Client: The target is the cell shape determination protein CcmA from Gammaproteobacteria: MSIEHGKIEGDIEITSEFKMHGMFTGNVTVKQGGHLILHGMAAKSLTVEPGAVVEVPGMVTGNVVNNGGTLHIAGTVSGQVIENSGETNISENAALG

The starting binder is an antibody Fv: VH: QVQLVQSGAEVKKPGASVKLSCKASGYTFTDYLMHWVRQAPGQSLEWLGWIFPDNGATQYSQKFQDRVTITRDTSARTSYMELSSLRSGDTAVYFCARELFDVSHGALDYWGKGTLVTVSS VL: DIQMTQSPDSLAVSLGERATINCKSSQSLDEPGLDDSYLAWYQQKPGQPPKVLIYWGSNRASGVPDRFSASGSGTDFTLTISSLQAADVAVYYCHQYLSYPWTFGQGTKVEIK

Where do they meet?

Consultant: Mostly on the target's loops. The heavy chain (HC) covers target Met23, Met41 and Met59 and the neighboring Gly40 and Gly58, while the light chain (LC) reaches target His39, Pro57, Thr76 and Asn93. All structures and binding outcomes here are predictions, unsupported by experimental measurement.

Binder residues carry an HC or LC prefix, and unprefixed residues belong to the target. Numbering runs sequentially along each chain, without an antibody scheme. Each candidate is compared with the parent sequence, meaning the best design so far.

Client: What does HC Asp102Arg do in CDR-H3?

Consultant: It underperforms in silico. The aspartate only grazes His5, Gly6 and Gly22, and the arginine cannot be placed reliably. A positive charge may be unwelcome near Lys7, but that is an inference.

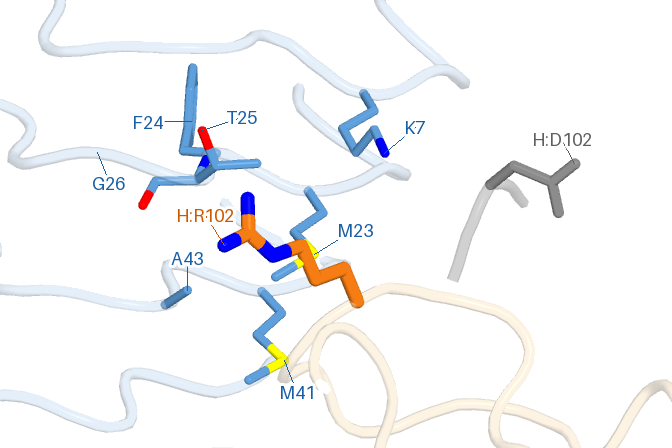
HC Asp102Arg is overlaid on the parent pose, with the old side chain gray, the new one orange and target residues, including Lys7, Met23 and Met41, blue. Only one of the repeated predictions is pictured each time, with dashes for its possible hydrogen bonds; the text goes by what most predictions agree on, which may be fewer bonds.

Client: How about HC Leu33Tyr with LC Glu31Trp and LC Leu34His?

Consultant: That candidate is predicted to bind far more weakly. In the parent sequence, HC Leu33 rests on Met59, LC Glu31 hydrogen-bonds to Ser91, and LC Leu34 lies against Glu55 and Pro57. The new rings might crowd these contacts, but their positions are uncertain and none can be blamed individually.

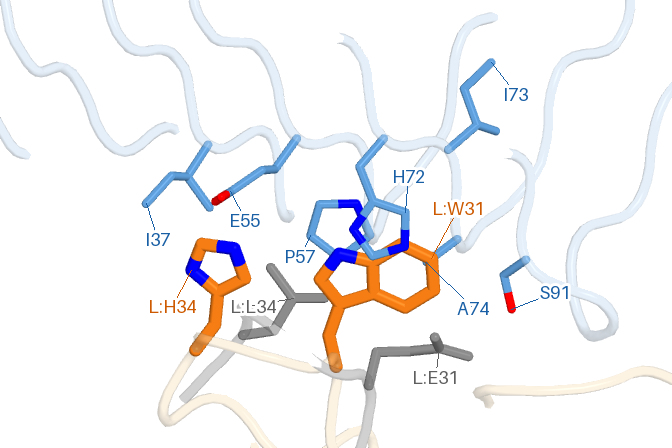
LC Glu31Trp and LC Leu34His are overlaid on the parent pose near target Glu55, Pro57, Ala74 and Ser91.

Client: And HC Asn55Leu, LC Gly33Arg and LC Asp35Leu together?

Consultant: They are computed to be unfavorable. The original residues are peripheral: HC Asn55 brushes Thr61, LC Gly33 brushes Glu55, and LC Asp35 has no lasting contact. The replacements have no dependable modelled position, so the contacts leave the loss unexplained.

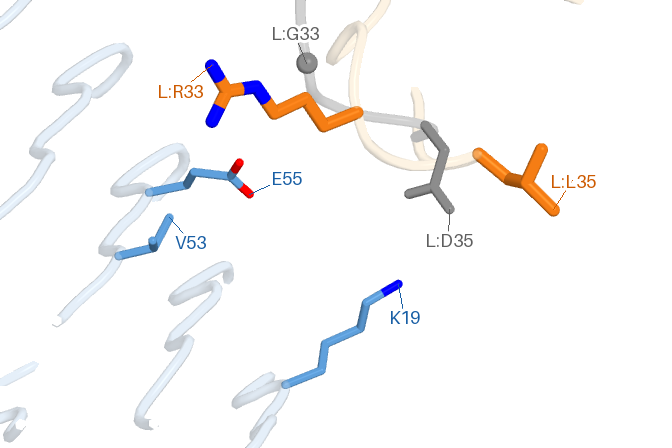
LC Gly33Arg and LC Asp35Leu are superimposed on the parent pose beside target Lys19, Val53 and Glu55.

Client: What happens with LC Asp30Tyr alone?

Consultant: It is about level by the score, so the parent sequence stays. Neither side chain at this CDR-L1 position engages the target consistently. Elsewhere, HC His105 loses contact with Gly40 at no evident cost.

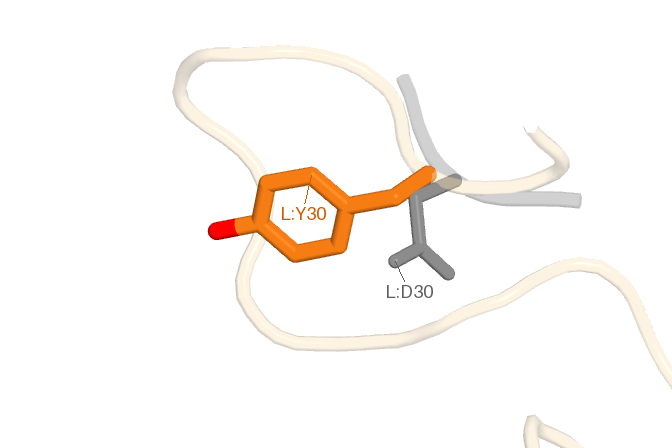
LC Asp30Tyr is shown with no target residue near enough to draw.

Client: What about HC His105Lys?

Consultant: That substitution is expected to hurt. The histidine ring lies against Gly40, Gly58 and Met59, whereas the lysine's placement is unresolved. Glycines leave the backbone exposed, which plausibly suits a flat ring better than a flexible, charged chain.

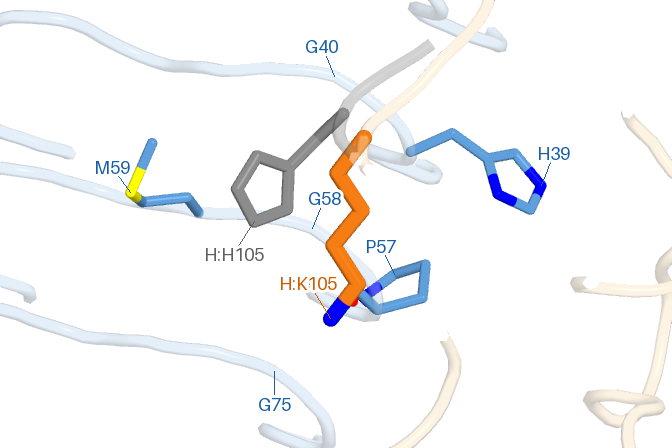
HC His105Lys appears with target Gly40, Gly58 and Met59.

Client: And HC Phe52Asn, in CDR-H2?

Consultant: It is inferior by the score. The phenylalanine spans Met23, Met41, Ala43 and Thr61, a largely nonpolar patch. Asparagine has no well-defined position there and is probably too small and polar to cover it.

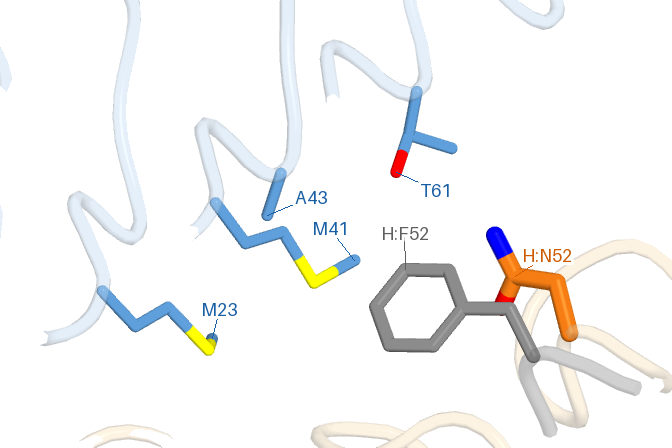
HC Phe52Asn is shown against target Met23, Met41, Ala43 and Thr61.

Client: How do HC Val103Asp, HC His105Phe and HC Leu108Phe fare together?

Consultant: This candidate is predicted to bind far more tightly and becomes the parent sequence. HC Val103 bonds to His21 through its backbone, while HC Asp103 both hydrogen-bonds to that histidine and presses against it. HC Phe105 keeps the contacts with Gly40, Gly58 and Met59, and HC position 108 has no regular partner before or after. HC Leu33 also gains Met41, and HC Ser104 gains Gly22.

A carboxylate beside histidine and a less polar ring beside methionine both make chemical sense, but their contributions cannot be separated.

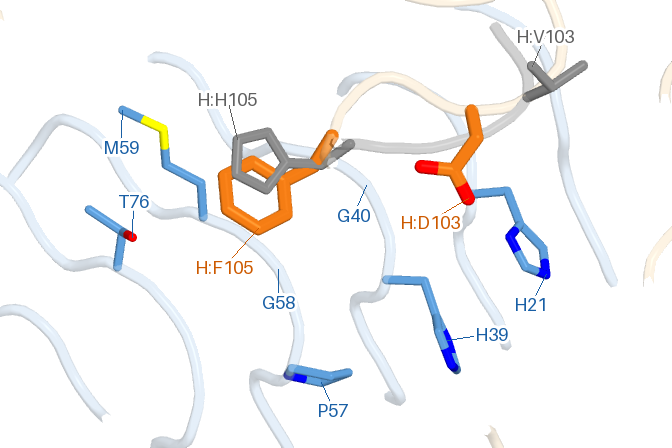
HC His105Phe and HC Val103Asp appear with target His21, His39, Gly40, Gly58 and Met59.

Client: Suppose HC Phe105His is combined with LC Glu31Ser and LC Gly33Thr?

Consultant: The combination underperforms in silico. HC His105 holds Met59 but lets go of Gly40 and Gly58. LC Ser31 lacks the hydrogen bonds that the glutamate makes to His72 and Ser91 in this parent sequence, presumably because it is too short. LC Thr33 settles against Glu55, which apparently does not compensate.

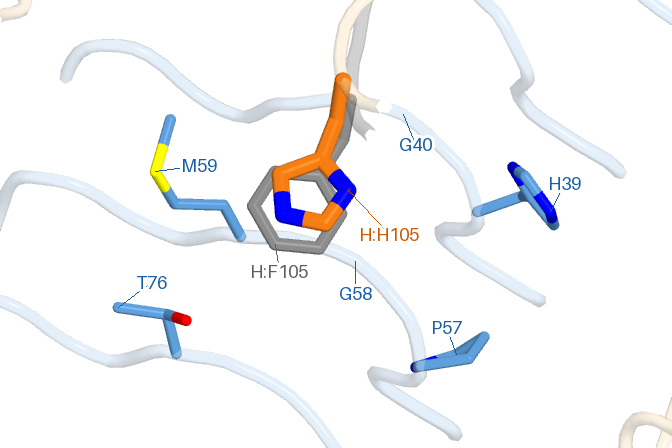
HC Phe105His is drawn beside target Gly40, Gly58 and Met59.

Client: What of HC Thr28Arg, HC Phe105Pro and LC Tyr100His?

Consultant: They are computed to be strongly unfavorable. HC Pro105 leaves the phenylalanine's patch and merely skims His21, while LC His100 loses the tyrosine's hydrogen bond to Thr76 and its contact with Ala95. HC position 28 stays unengaged. The binder shifts, and CDR-H3 loses hydrogen bonds to His5 and His21. Proline may distort that loop, though its effect is not isolated.

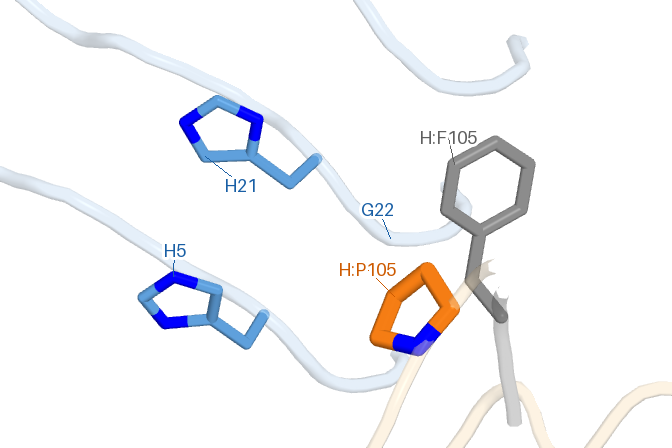
HC Phe105Pro is shown near target His5, His21 and Gly22, with the parent binder overlaid on the new pose.

Client: What does LC Gly33Asp do by itself?

Consultant: It is predicted to bind much more weakly. The glycine just reaches Glu55, but the aspartate finds no stable partner. Hydrogen bonds from LC Glu31 to His72 and from the HC Asp102 backbone to His5 disappear, as does HC Ser104's contact with Gly22. CDR-L1 may depend on glycine's backbone freedom, and extra charge in an already acidic loop near Glu55 could add to the cost.

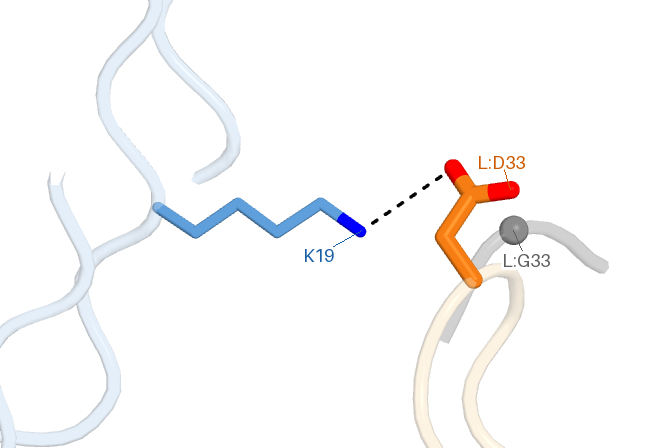
LC Gly33Asp is shown with target Lys19, the parent binder overlaid on the new pose.

Client: How about HC Phe52Tyr, HC Asp103Gly and LC Asp36Glu?

Consultant: Together they are expected to hurt. HC Tyr52 keeps Met41 and Thr61 but loses Ala43. HC Gly103 has only a backbone bond to His21, and the neighboring HC Ser104 loses its own. LC Glu36 preserves the salt bridge to Lys19 and the hydrogen bond to His39, so the HC substitutions seem the likelier cause.

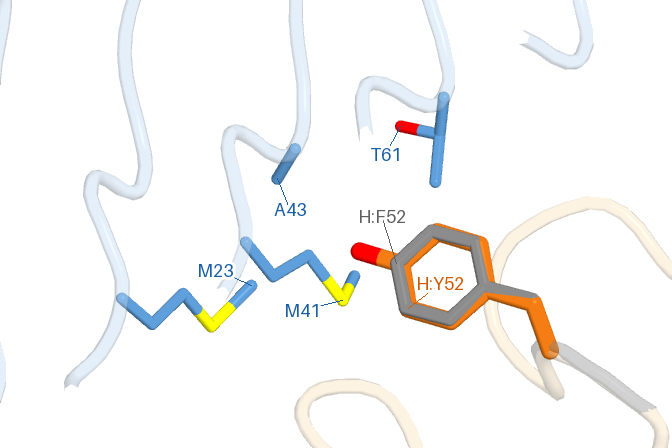
HC Phe52Tyr appears among target Met23, Met41, Ala43 and Thr61.

Client: And LC Gly33Tyr?

Consultant: By the score, it is inferior. The tyrosine trades glycine's faint contact with Glu55 for a place against His72, while LC Glu31 loses its hold on that histidine, hydrogen bond included. Since aspartate also costs here, the loop may simply accommodate glycine best.

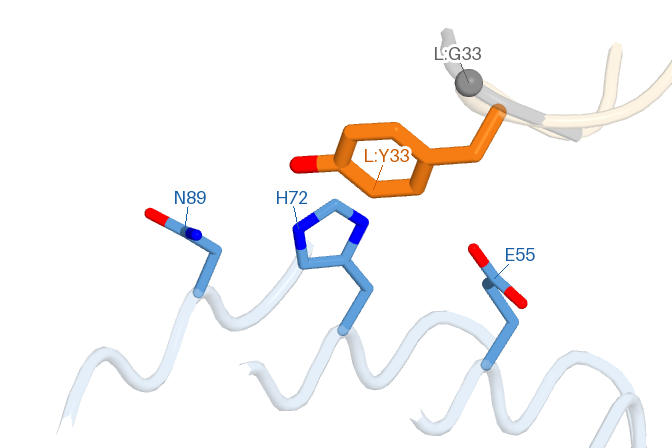
LC Gly33Tyr is drawn with target Glu55, His72 and Asn89.

Client: What about HC Ala57Val, in CDR-H2?

Consultant: It outperforms the parent sequence in silico and is carried forward. Alanine and valine both only graze Ser78, although HC Phe105 gains contact with Thr76. The branched side chain might steady its loop, but the local contacts do not explain the gain.

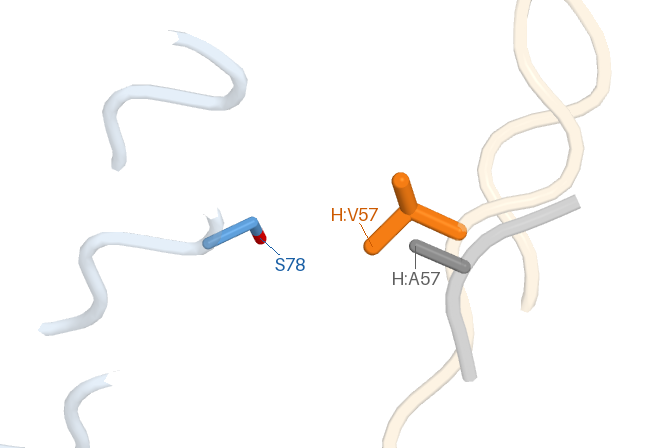
HC Ala57Val is shown beside target Ser78.

Client: What comes of HC Asp102Tyr with HC Asp109Gly and LC Asp30Tyr?

Consultant: This candidate is superior by the score and becomes the parent sequence. Where HC Asp102 offers a backbone hydrogen bond to His5, HC Tyr102 lies across Gly6, Lys7, Gly22 and Met23. HC Asp103 adds a hydrogen bond to His39, and LC Trp102 reaches Met59. In exchange, HC Ser104 gives up His21 and Gly22, and HC Phe105 gives up Thr76.

The other two positions have no persistent contact either way, and LC Asp30Tyr alone is neutral in the starting design. Another ring on a glycine and methionine surface is thus an attractive explanation, though HC Asp109Gly could contribute by reshaping CDR-H3.

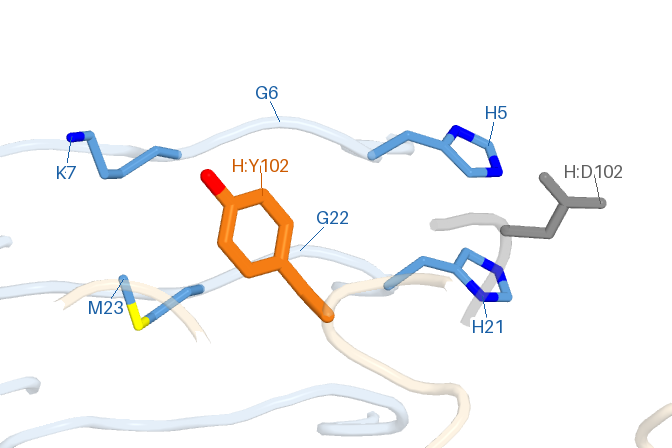
HC Asp102Tyr is shown with target Gly6, Lys7, Gly22 and Met23, the parent binder overlaid on the new pose.

Client: And HC Asp31Val, HC Phe52Leu and LC Leu98Tyr?

Consultant: That set underperforms in silico by a wide margin. HC Val31 still touches Met23 but cannot form the aspartate's salt bridge with Lys7. HC Leu52 retains Met41 and Thr61 while losing Met23 and Ala43. The HC Asp103 bond to His39 and the LC Trp102 contact with Met59 also go. LC Tyr98 adds a hydrogen bond to the existing contact with Asn93, seemingly too little to offset these losses.

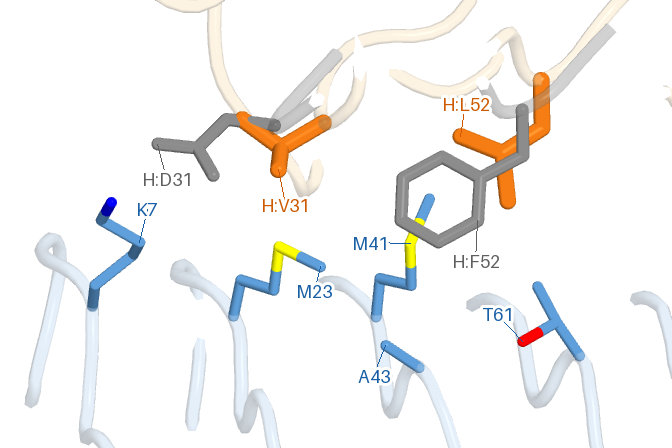
HC Phe52Leu and HC Asp31Val appear with target Lys7, Met23, Met41, Ala43 and Thr61.

Client: Which design is best overall?

Consultant: The one carrying HC Ala57Val, HC Asp102Tyr, HC Val103Asp, HC His105Phe, HC Leu108Phe, HC Asp109Gly and LC Asp30Tyr. It is predicted to bind far more tightly than the start, with a confidently modelled interface.

Its sequence is: VH: QVQLVQSGAEVKKPGASVKLSCKASGYTFTDYLMHWVRQAPGQSLEWLGWIFPDNGVTQYSQKFQDRVTITRDTSARTSYMELSSLRSGDTAVYFCARELFYDSFGAFGYWGKGTLVTVSS VL: DIQMTQSPDSLAVSLGERATINCKSSQSLYEPGLDDSYLAWYQQKPGQPPKVLIYWGSNRASGVPDRFSASGSGTDFTLTISSLQAADVAVYYCHQYLSYPWTFGQGTKVEIK

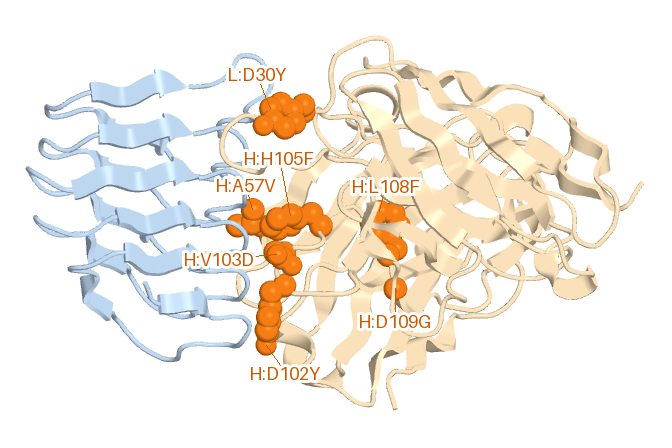
The whole final complex has the target in pale blue, the binder in pale orange and side chains that differ from the start as orange spheres.

Client: What does this target want from a binder?

Consultant: The predictions favor aromatic rings on its glycine and methionine surfaces: HC Phe52 over Met23, Met41 and Ala43, HC Tyr102 over Gly6, Gly22 and Met23, and HC Phe105 over Gly40, Gly58 and Met59. HC Leu33, HC Trp50 and LC Trp102 add nonpolar cover around Met59. Valine is preferred to alanine at HC position 57, for unclear reasons.

The favored designs also supply polar partners: HC Asp31 for Lys7, HC Asp103 for His21 and His39, LC Glu31 for Ser91 and LC Tyr100 for Thr76. Support for these comes from combined substitutions, so their individual worth is less certain.

The predictions argue against positive charge at HC positions 102 and 105, against giving up the ring at HC position 52, and against replacing LC Gly33, however little it touches the target.